Researcher: A tryptophan on one of the strands stands out at this site on our target, a DUF3127 domain-containing protein from Gammaproteobacteria. The binder is a 64-residue minibinder.

Target sequence: MAYQASGRLHKIFDTEQKSANFQAREFVIEVQDGQYPQMIKFQLVQDKCNLIDGFSEGDMIDVDFDLRGREWNERFFTNLQAWRISHAGEASGGGAASGAASGPASGAAPAGGGAASGDFDDDIPF

Starting binder: SMSEEEAYEKLLEEAKDIVRDLKKRNPGIDEDEAMNYLFNYFGDYEELFDKAIDKISDFIKSLQ

A model of the two together, with the target as the first chain:
């Protein structure tokens, strides 16, 4: 079961494209929790780095993500790895973005998890 | 069809390139921050990454 968070896209960082087969990108959303906004950082890896390209800071978005955790050298690392991003309130039944949302269909055959696999990325996209 | 040795060497060189860039962008980055980035970056290649992890750690330390 995937996890989902919703909030305002607060910050988009640059993609870390170091050439060959590997890239990552981070972004932060502001999640309103009544009293205090929570600044939640997510990571996109490989072909998922382009998922944020259709969004701008200030947008209300829904983020589908996995919990990624690792122990190394008695230290613990936890990251929120996003794999789908959609506009909040537009995705549920608005239908207004249906024409724009069909853009992913022109390359959308994601091959679960294979690095940069998927139909638009039989090569690594960068 | 790439041999395990070739895949290992490519992963290792990519990890070093990433570390160099991380250090350039954030000269104060410590080993934990760099390693966390790499864990997420190579998440789909965990087994291969683990084989290189000691050399990657040594490389990170060499830049500090």

Modeller: All structures and outcomes here come from comparing computed predictions, and none is measured. Each design is judged against the reference, meaning the best design so far.

Researcher: Does D to I at position 44, in a binder loop, weaken the interaction?

Modeller: Yes, the predicted interaction weakens. Neither version settles reliably on the target, so contacts cannot explain why.

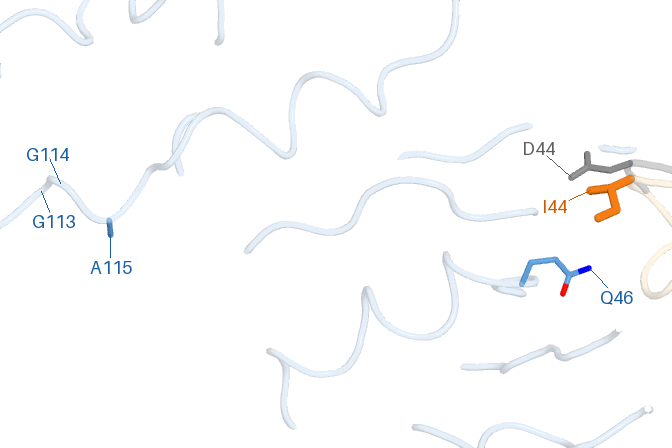
D to I at position 44 near target Q46, G113, G114 and A115, with the old side chain gray, the new one orange and target residues blue. These views use one predicted model apiece and draw its polar contacts as dashes; only those that persist from model to model count as bonds in the text.

Researcher: Would I to M at position 53, in the third helix, strengthen the binder's grip?

Modeller: No, the modelled grip weakens. The binder's placement is again uncertain with either residue, leaving no structural explanation.

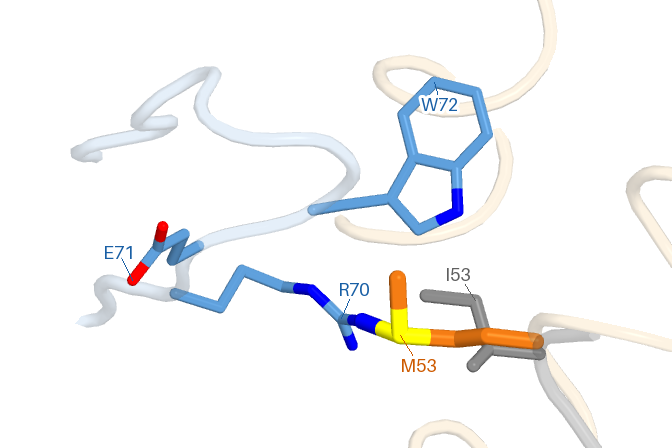
I to M at position 53 near target R70, E71 and W72, with the old binder laid onto the new pose.

Researcher: I need a binder at least as good as the reference. Does G to Q at loop position 43 clear that bar?

Modeller: Yes, it is predicted to surpass it. With glycine there is no dependable pose, whereas the new glutamine hydrogen bonds to target R68 and Q81. Its amide can both donate and accept hydrogen bonds, which plausibly helps fix the binder against these polar strand residues. This design becomes the reference.

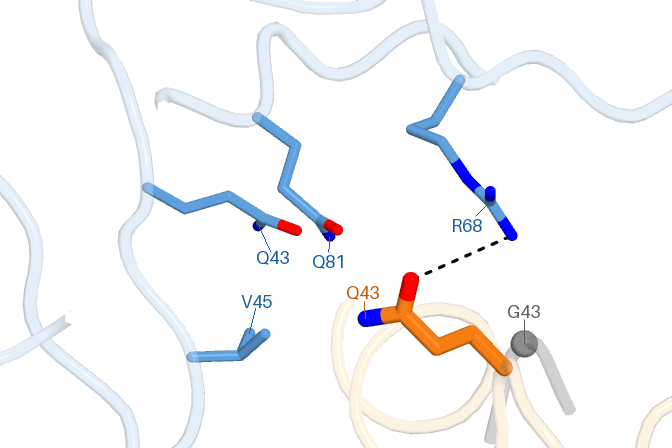
G to Q at position 43, with target Q43, V45, R68 and Q81.

Researcher: Can I order L to Y at position 11, in the first helix, without worrying about losing binding?

Modeller: No, predicted binding drops sharply. The leucine rests against target F126, and with tyrosine the binder has no clear placement. A bulkier ring with a polar tip may not fit where leucine does.

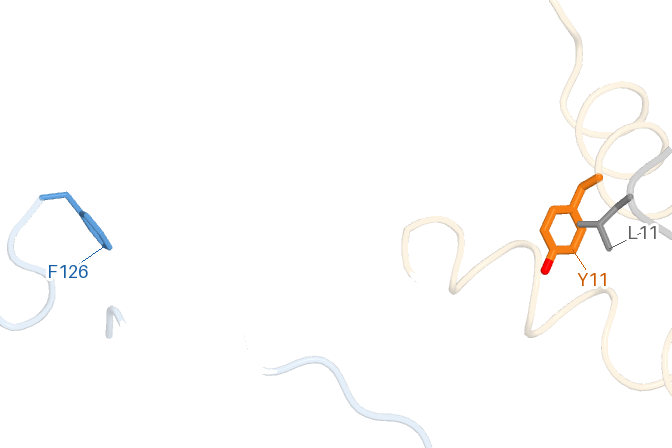
L to Y at position 11, with target F126.

Researcher: Summarise what Y to L at loop position 45 does to binding.

Modeller: It reduces predicted binding. The tyrosine lies against I124, P125 and F126 at the end of the target chain, and with leucine the pose becomes uncertain. That greasy stretch probably favors the broad face of a ring.

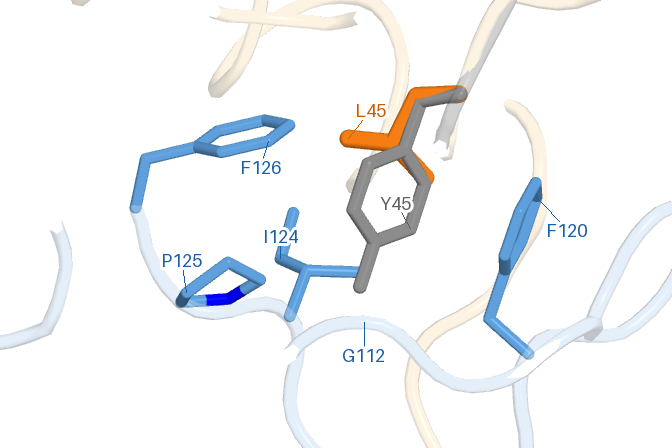
Y to L at position 45, laid onto the earlier design's pose, with target G112, F120, I124, P125 and F126.

Researcher: Evaluate the effect on affinity of D to R at position 50, in the third helix.

Modeller: Computed affinity decreases. The aspartate forms a salt bridge with target R70, while the arginine design finds no trustworthy pose. Losing the negative partner for R70 is the likely cause.

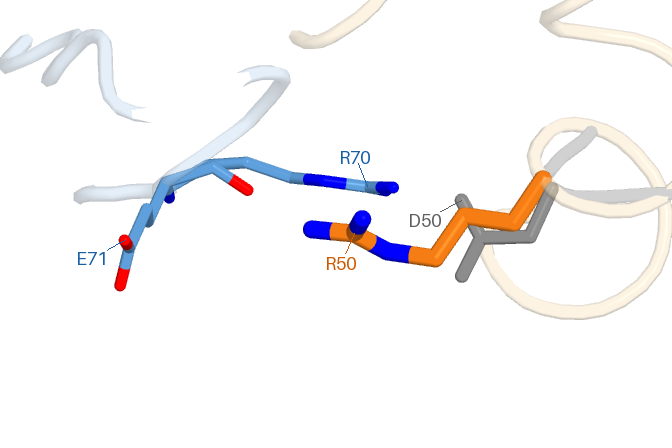
D to R at position 50, laid onto the earlier design's pose, with target R70 and E71.

Researcher: Does I to M at position 18, in the first helix, weaken the interaction?

Modeller: No, the modelled interaction tightens. The isoleucine makes no consistent contact, but methionine reaches target F22, probably because it is longer and more flexible. Binder E14 also gains a hydrogen bond to target N21, and binder D21 now touches target S19 and hydrogen bonds to the backbone of A20. The methionine joins Q43 in the reference.

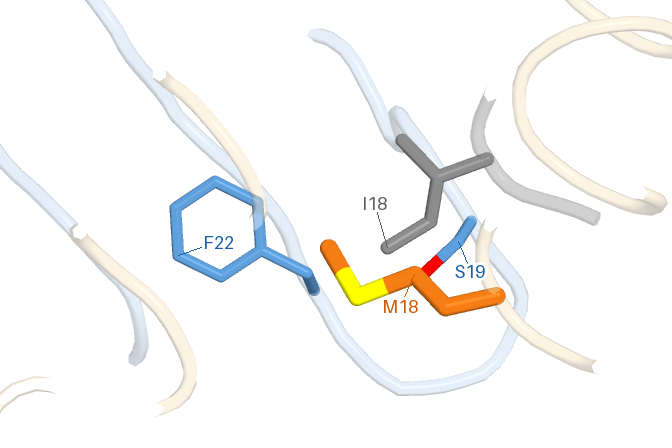
I to M at position 18, with target S19 and F22.

Researcher: Would D to Q at position 50 strengthen the grip?

Modeller: No, the predicted grip is far weaker. The salt bridge to target R70 goes, and so does any reliable pose. Since a neutral replacement loses out as well as a positive one, I infer that the negative charge itself matters.

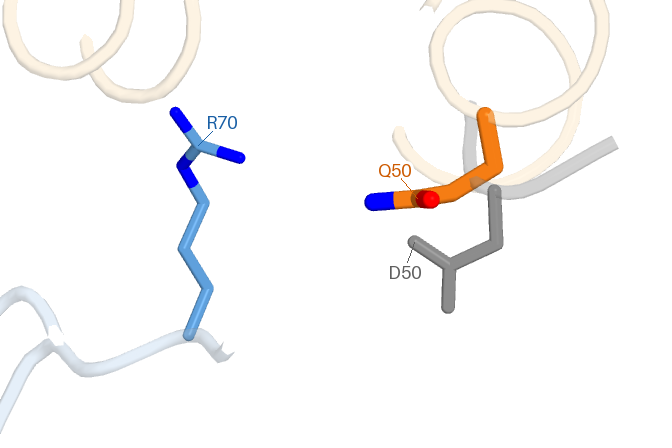
D to Q at position 50, with target R70.

Researcher: Is S to I at position 57, in the third helix, at least as good as the reference?

Modeller: No, it falls short in the prediction. Both residues touch target W72. Binder E31 gains a salt bridge to target R75, but binder M2, E4 and A7 all lose hold of target F120. The larger side chain may shift the binder at the expense of those distant contacts.

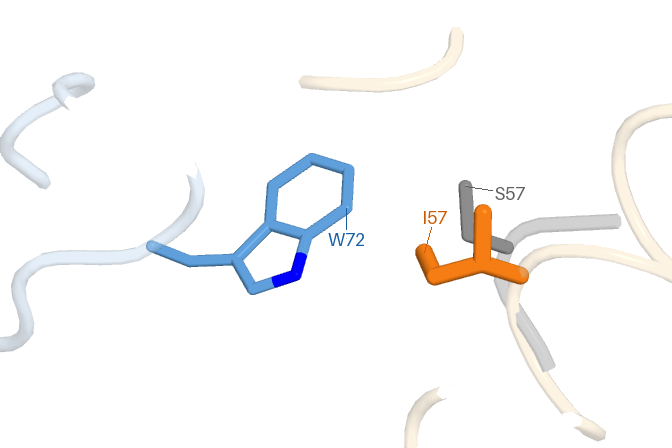
S to I at position 57, with target W72.

Researcher: Can I safely order N to T at position 40, in the second helix?

Modeller: Yes, binding is expected to improve. The asparagine touches target F22 and hydrogen bonds to the target's Q43, while threonine keeps only the F22 contact. Its methyl group may suit the ring better, though the contacts alone don't explain the gain. T40 is carried forward.

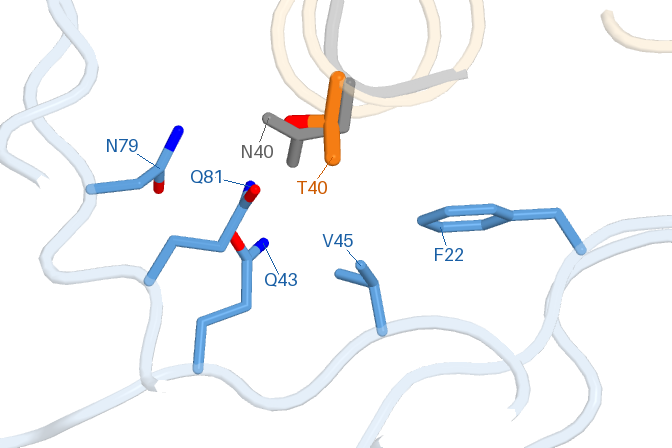
N to T at position 40, with target F22, Q43, V45, N79 and Q81.

Researcher: Sum up the consequence of E to G at position 4, in the first helix.

Modeller: Predicted binding is essentially unaltered. The glutamate leans on target F120, whereas glycine makes a backbone-to-backbone hydrogen bond with target G118. One contact may offset the other, and the reference keeps E4.

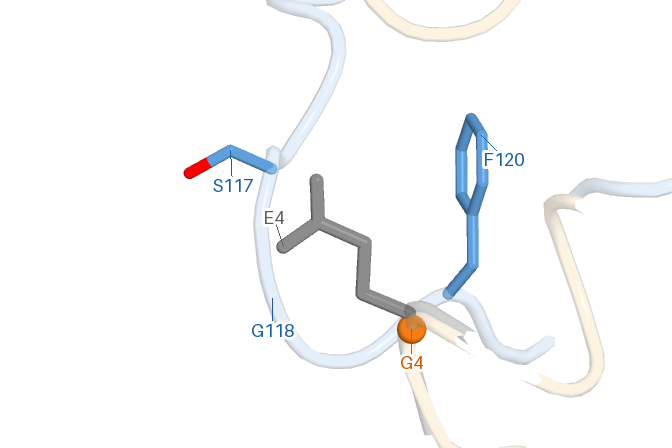
E to G at position 4, with target S117, G118 and F120.

Researcher: How does L to T at position 48, in the third helix, affect affinity?

Modeller: Modelled affinity decreases. Leucine contacts target F120, but the shorter, more polar threonine has no lasting partner. Binder M2 and A7 also lose F120, and binder L11 loses target F126. The leucine seems to support a hydrophobic patch that holds the target's tail.

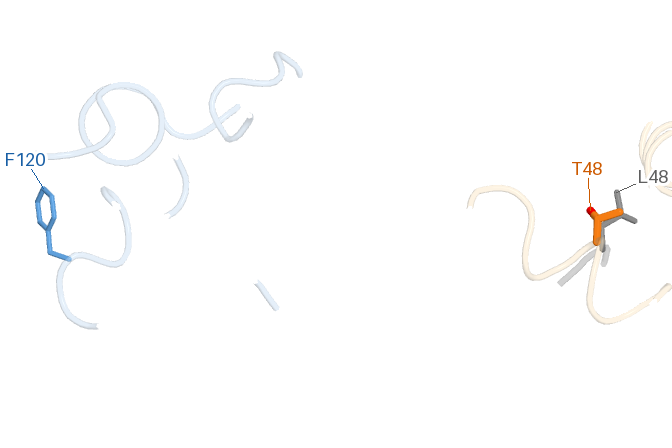
L to T at position 48, with target F120.

Researcher: Does F to W at position 39, in the second helix, weaken the interaction?

Modeller: Yes, it is predicted to. Phenylalanine sits against target R70, W72 and F77. Tryptophan keeps R70 and F77 and adds R68 and G69, but loses W72. Binder Q43 regains a hydrogen bond to target R68, while binder M2 and A7 lose target F120 and binder E14 loses target N21. The bigger ring apparently seats differently and disturbs the wider fit.

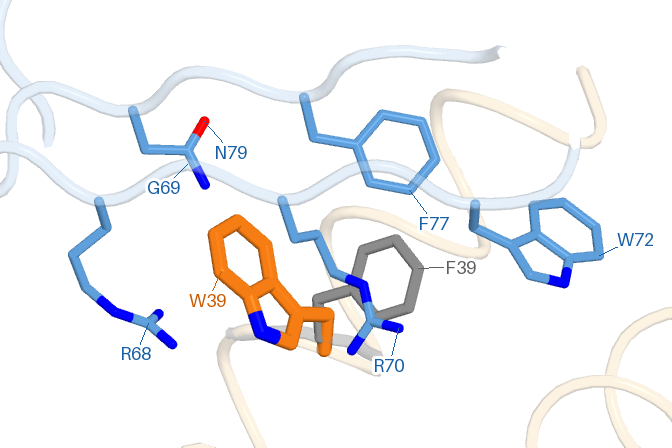
F to W at position 39, with target R68, G69, R70, W72, F77 and N79.

Researcher: Would A to V at position 7, in the first helix, strengthen the grip?

Modeller: No, computed binding stays roughly where it is. Alanine touches target F120, and valine adds I124 and F126, with binder Y45 also reaching F120. The extra contact brings no clear benefit, so the reference keeps A7.

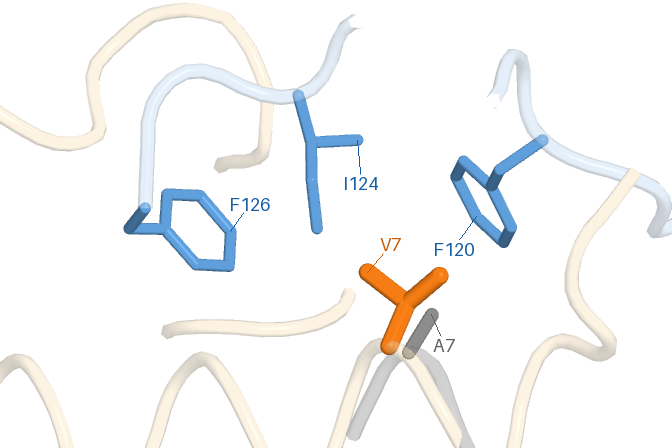
A to V at position 7, with target F120, I124 and F126.

Researcher: Does Y to D at position 37, in the second helix, measure up to the reference?

Modeller: Yes, and the prediction puts it ahead. Both residues touch target K18 and F22, but tyrosine's hydrogen bond to K18 becomes a salt bridge. That charge pairing probably drives the gain. Binder Y45 trades target P125 for F120, and binder M2 and E14 lose their hydrogen bonds to target F120 and N21. D37 enters the reference.

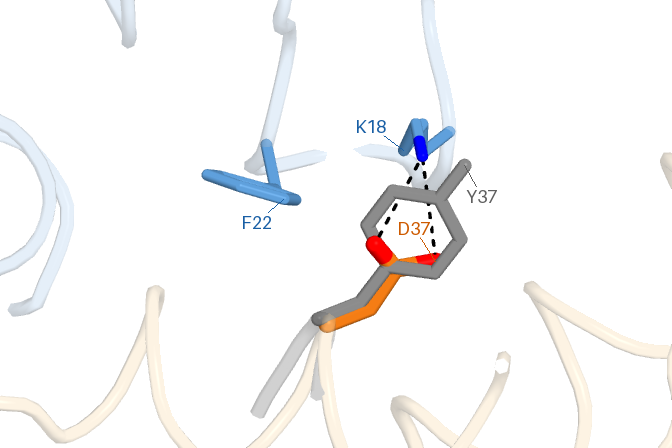
Y to D at position 37, with target K18 and F22.

Researcher: Can I order L to D at position 22, in the first helix, without losing binding?

Modeller: No, binding is expected to drop. Leucine lies against target K18, which aspartate only grazes. Binder E14, M18 and E31 gain contacts with target N21, S19 and R75 respectively, but binder R25 loses target S19 and binder D37 loses target F22. Lysine has a long nonpolar stem, and leucine may cover it in a way a short acid cannot.

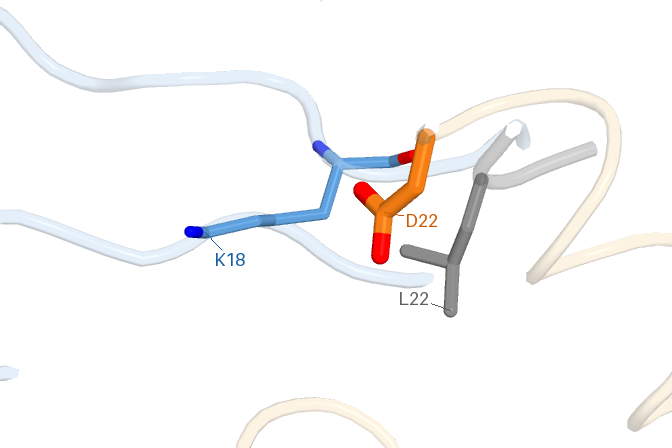
L to D at position 22, with target K18.

Researcher: Which design is best overall?

Modeller: The one combining G to Q at position 43, I to M at position 18, N to T at position 40 and Y to D at position 37. It is predicted to bind far better than the start, with a confidently modelled interface.

Final binder: SMSEEEAYEKLLEEAKDMVRDLKKRNPGIDEDEAMNDLFTYFQDYEELFDKAIDKISDFIKSLQ

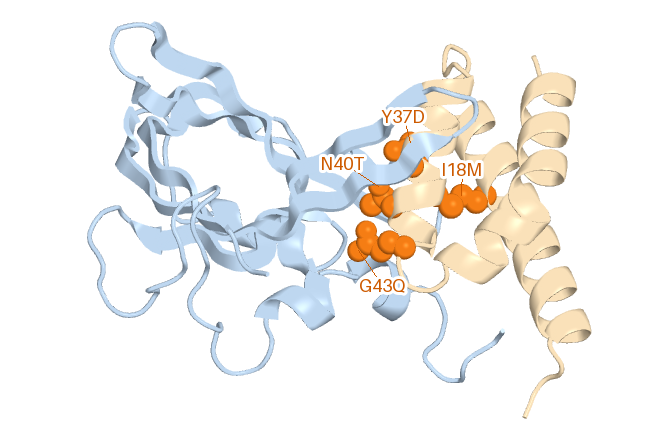
The whole final complex, with the target pale blue, the binder pale orange and the side chains that differ from the start as orange spheres.

Researcher: What does this target want from a binder?

Modeller: The predictions favor nonpolar contact with its aromatic residues, supported by well-placed charges. Target F22 takes a flexible methionine at binder position 18 and a compact threonine at 40. Target W72 and F77 suit phenylalanine at 39, with binder M35, I53 and S57 also meeting W72. The tail around target F120 and F126 favors an aromatic ring at 45 and leucines at 11 and 48, although those leucines make no steady direct contact in the final model.

Among polar residues, the predictions favor aspartates at binder positions 37 and 50, facing target K18 and R70, and glutamine at 43, bonding to target Q81. Binder D32 also pairs with target R75, though no mutation tests it.

They argue against removing the charge at 50, adding bulk at 11, 39 or 57, and putting short polar residues at 22 or 48. They also prefer the original residues at 44 and 53, on evidence from uncertain poses. Extra contacts alone, as at position 7, need not improve predicted binding.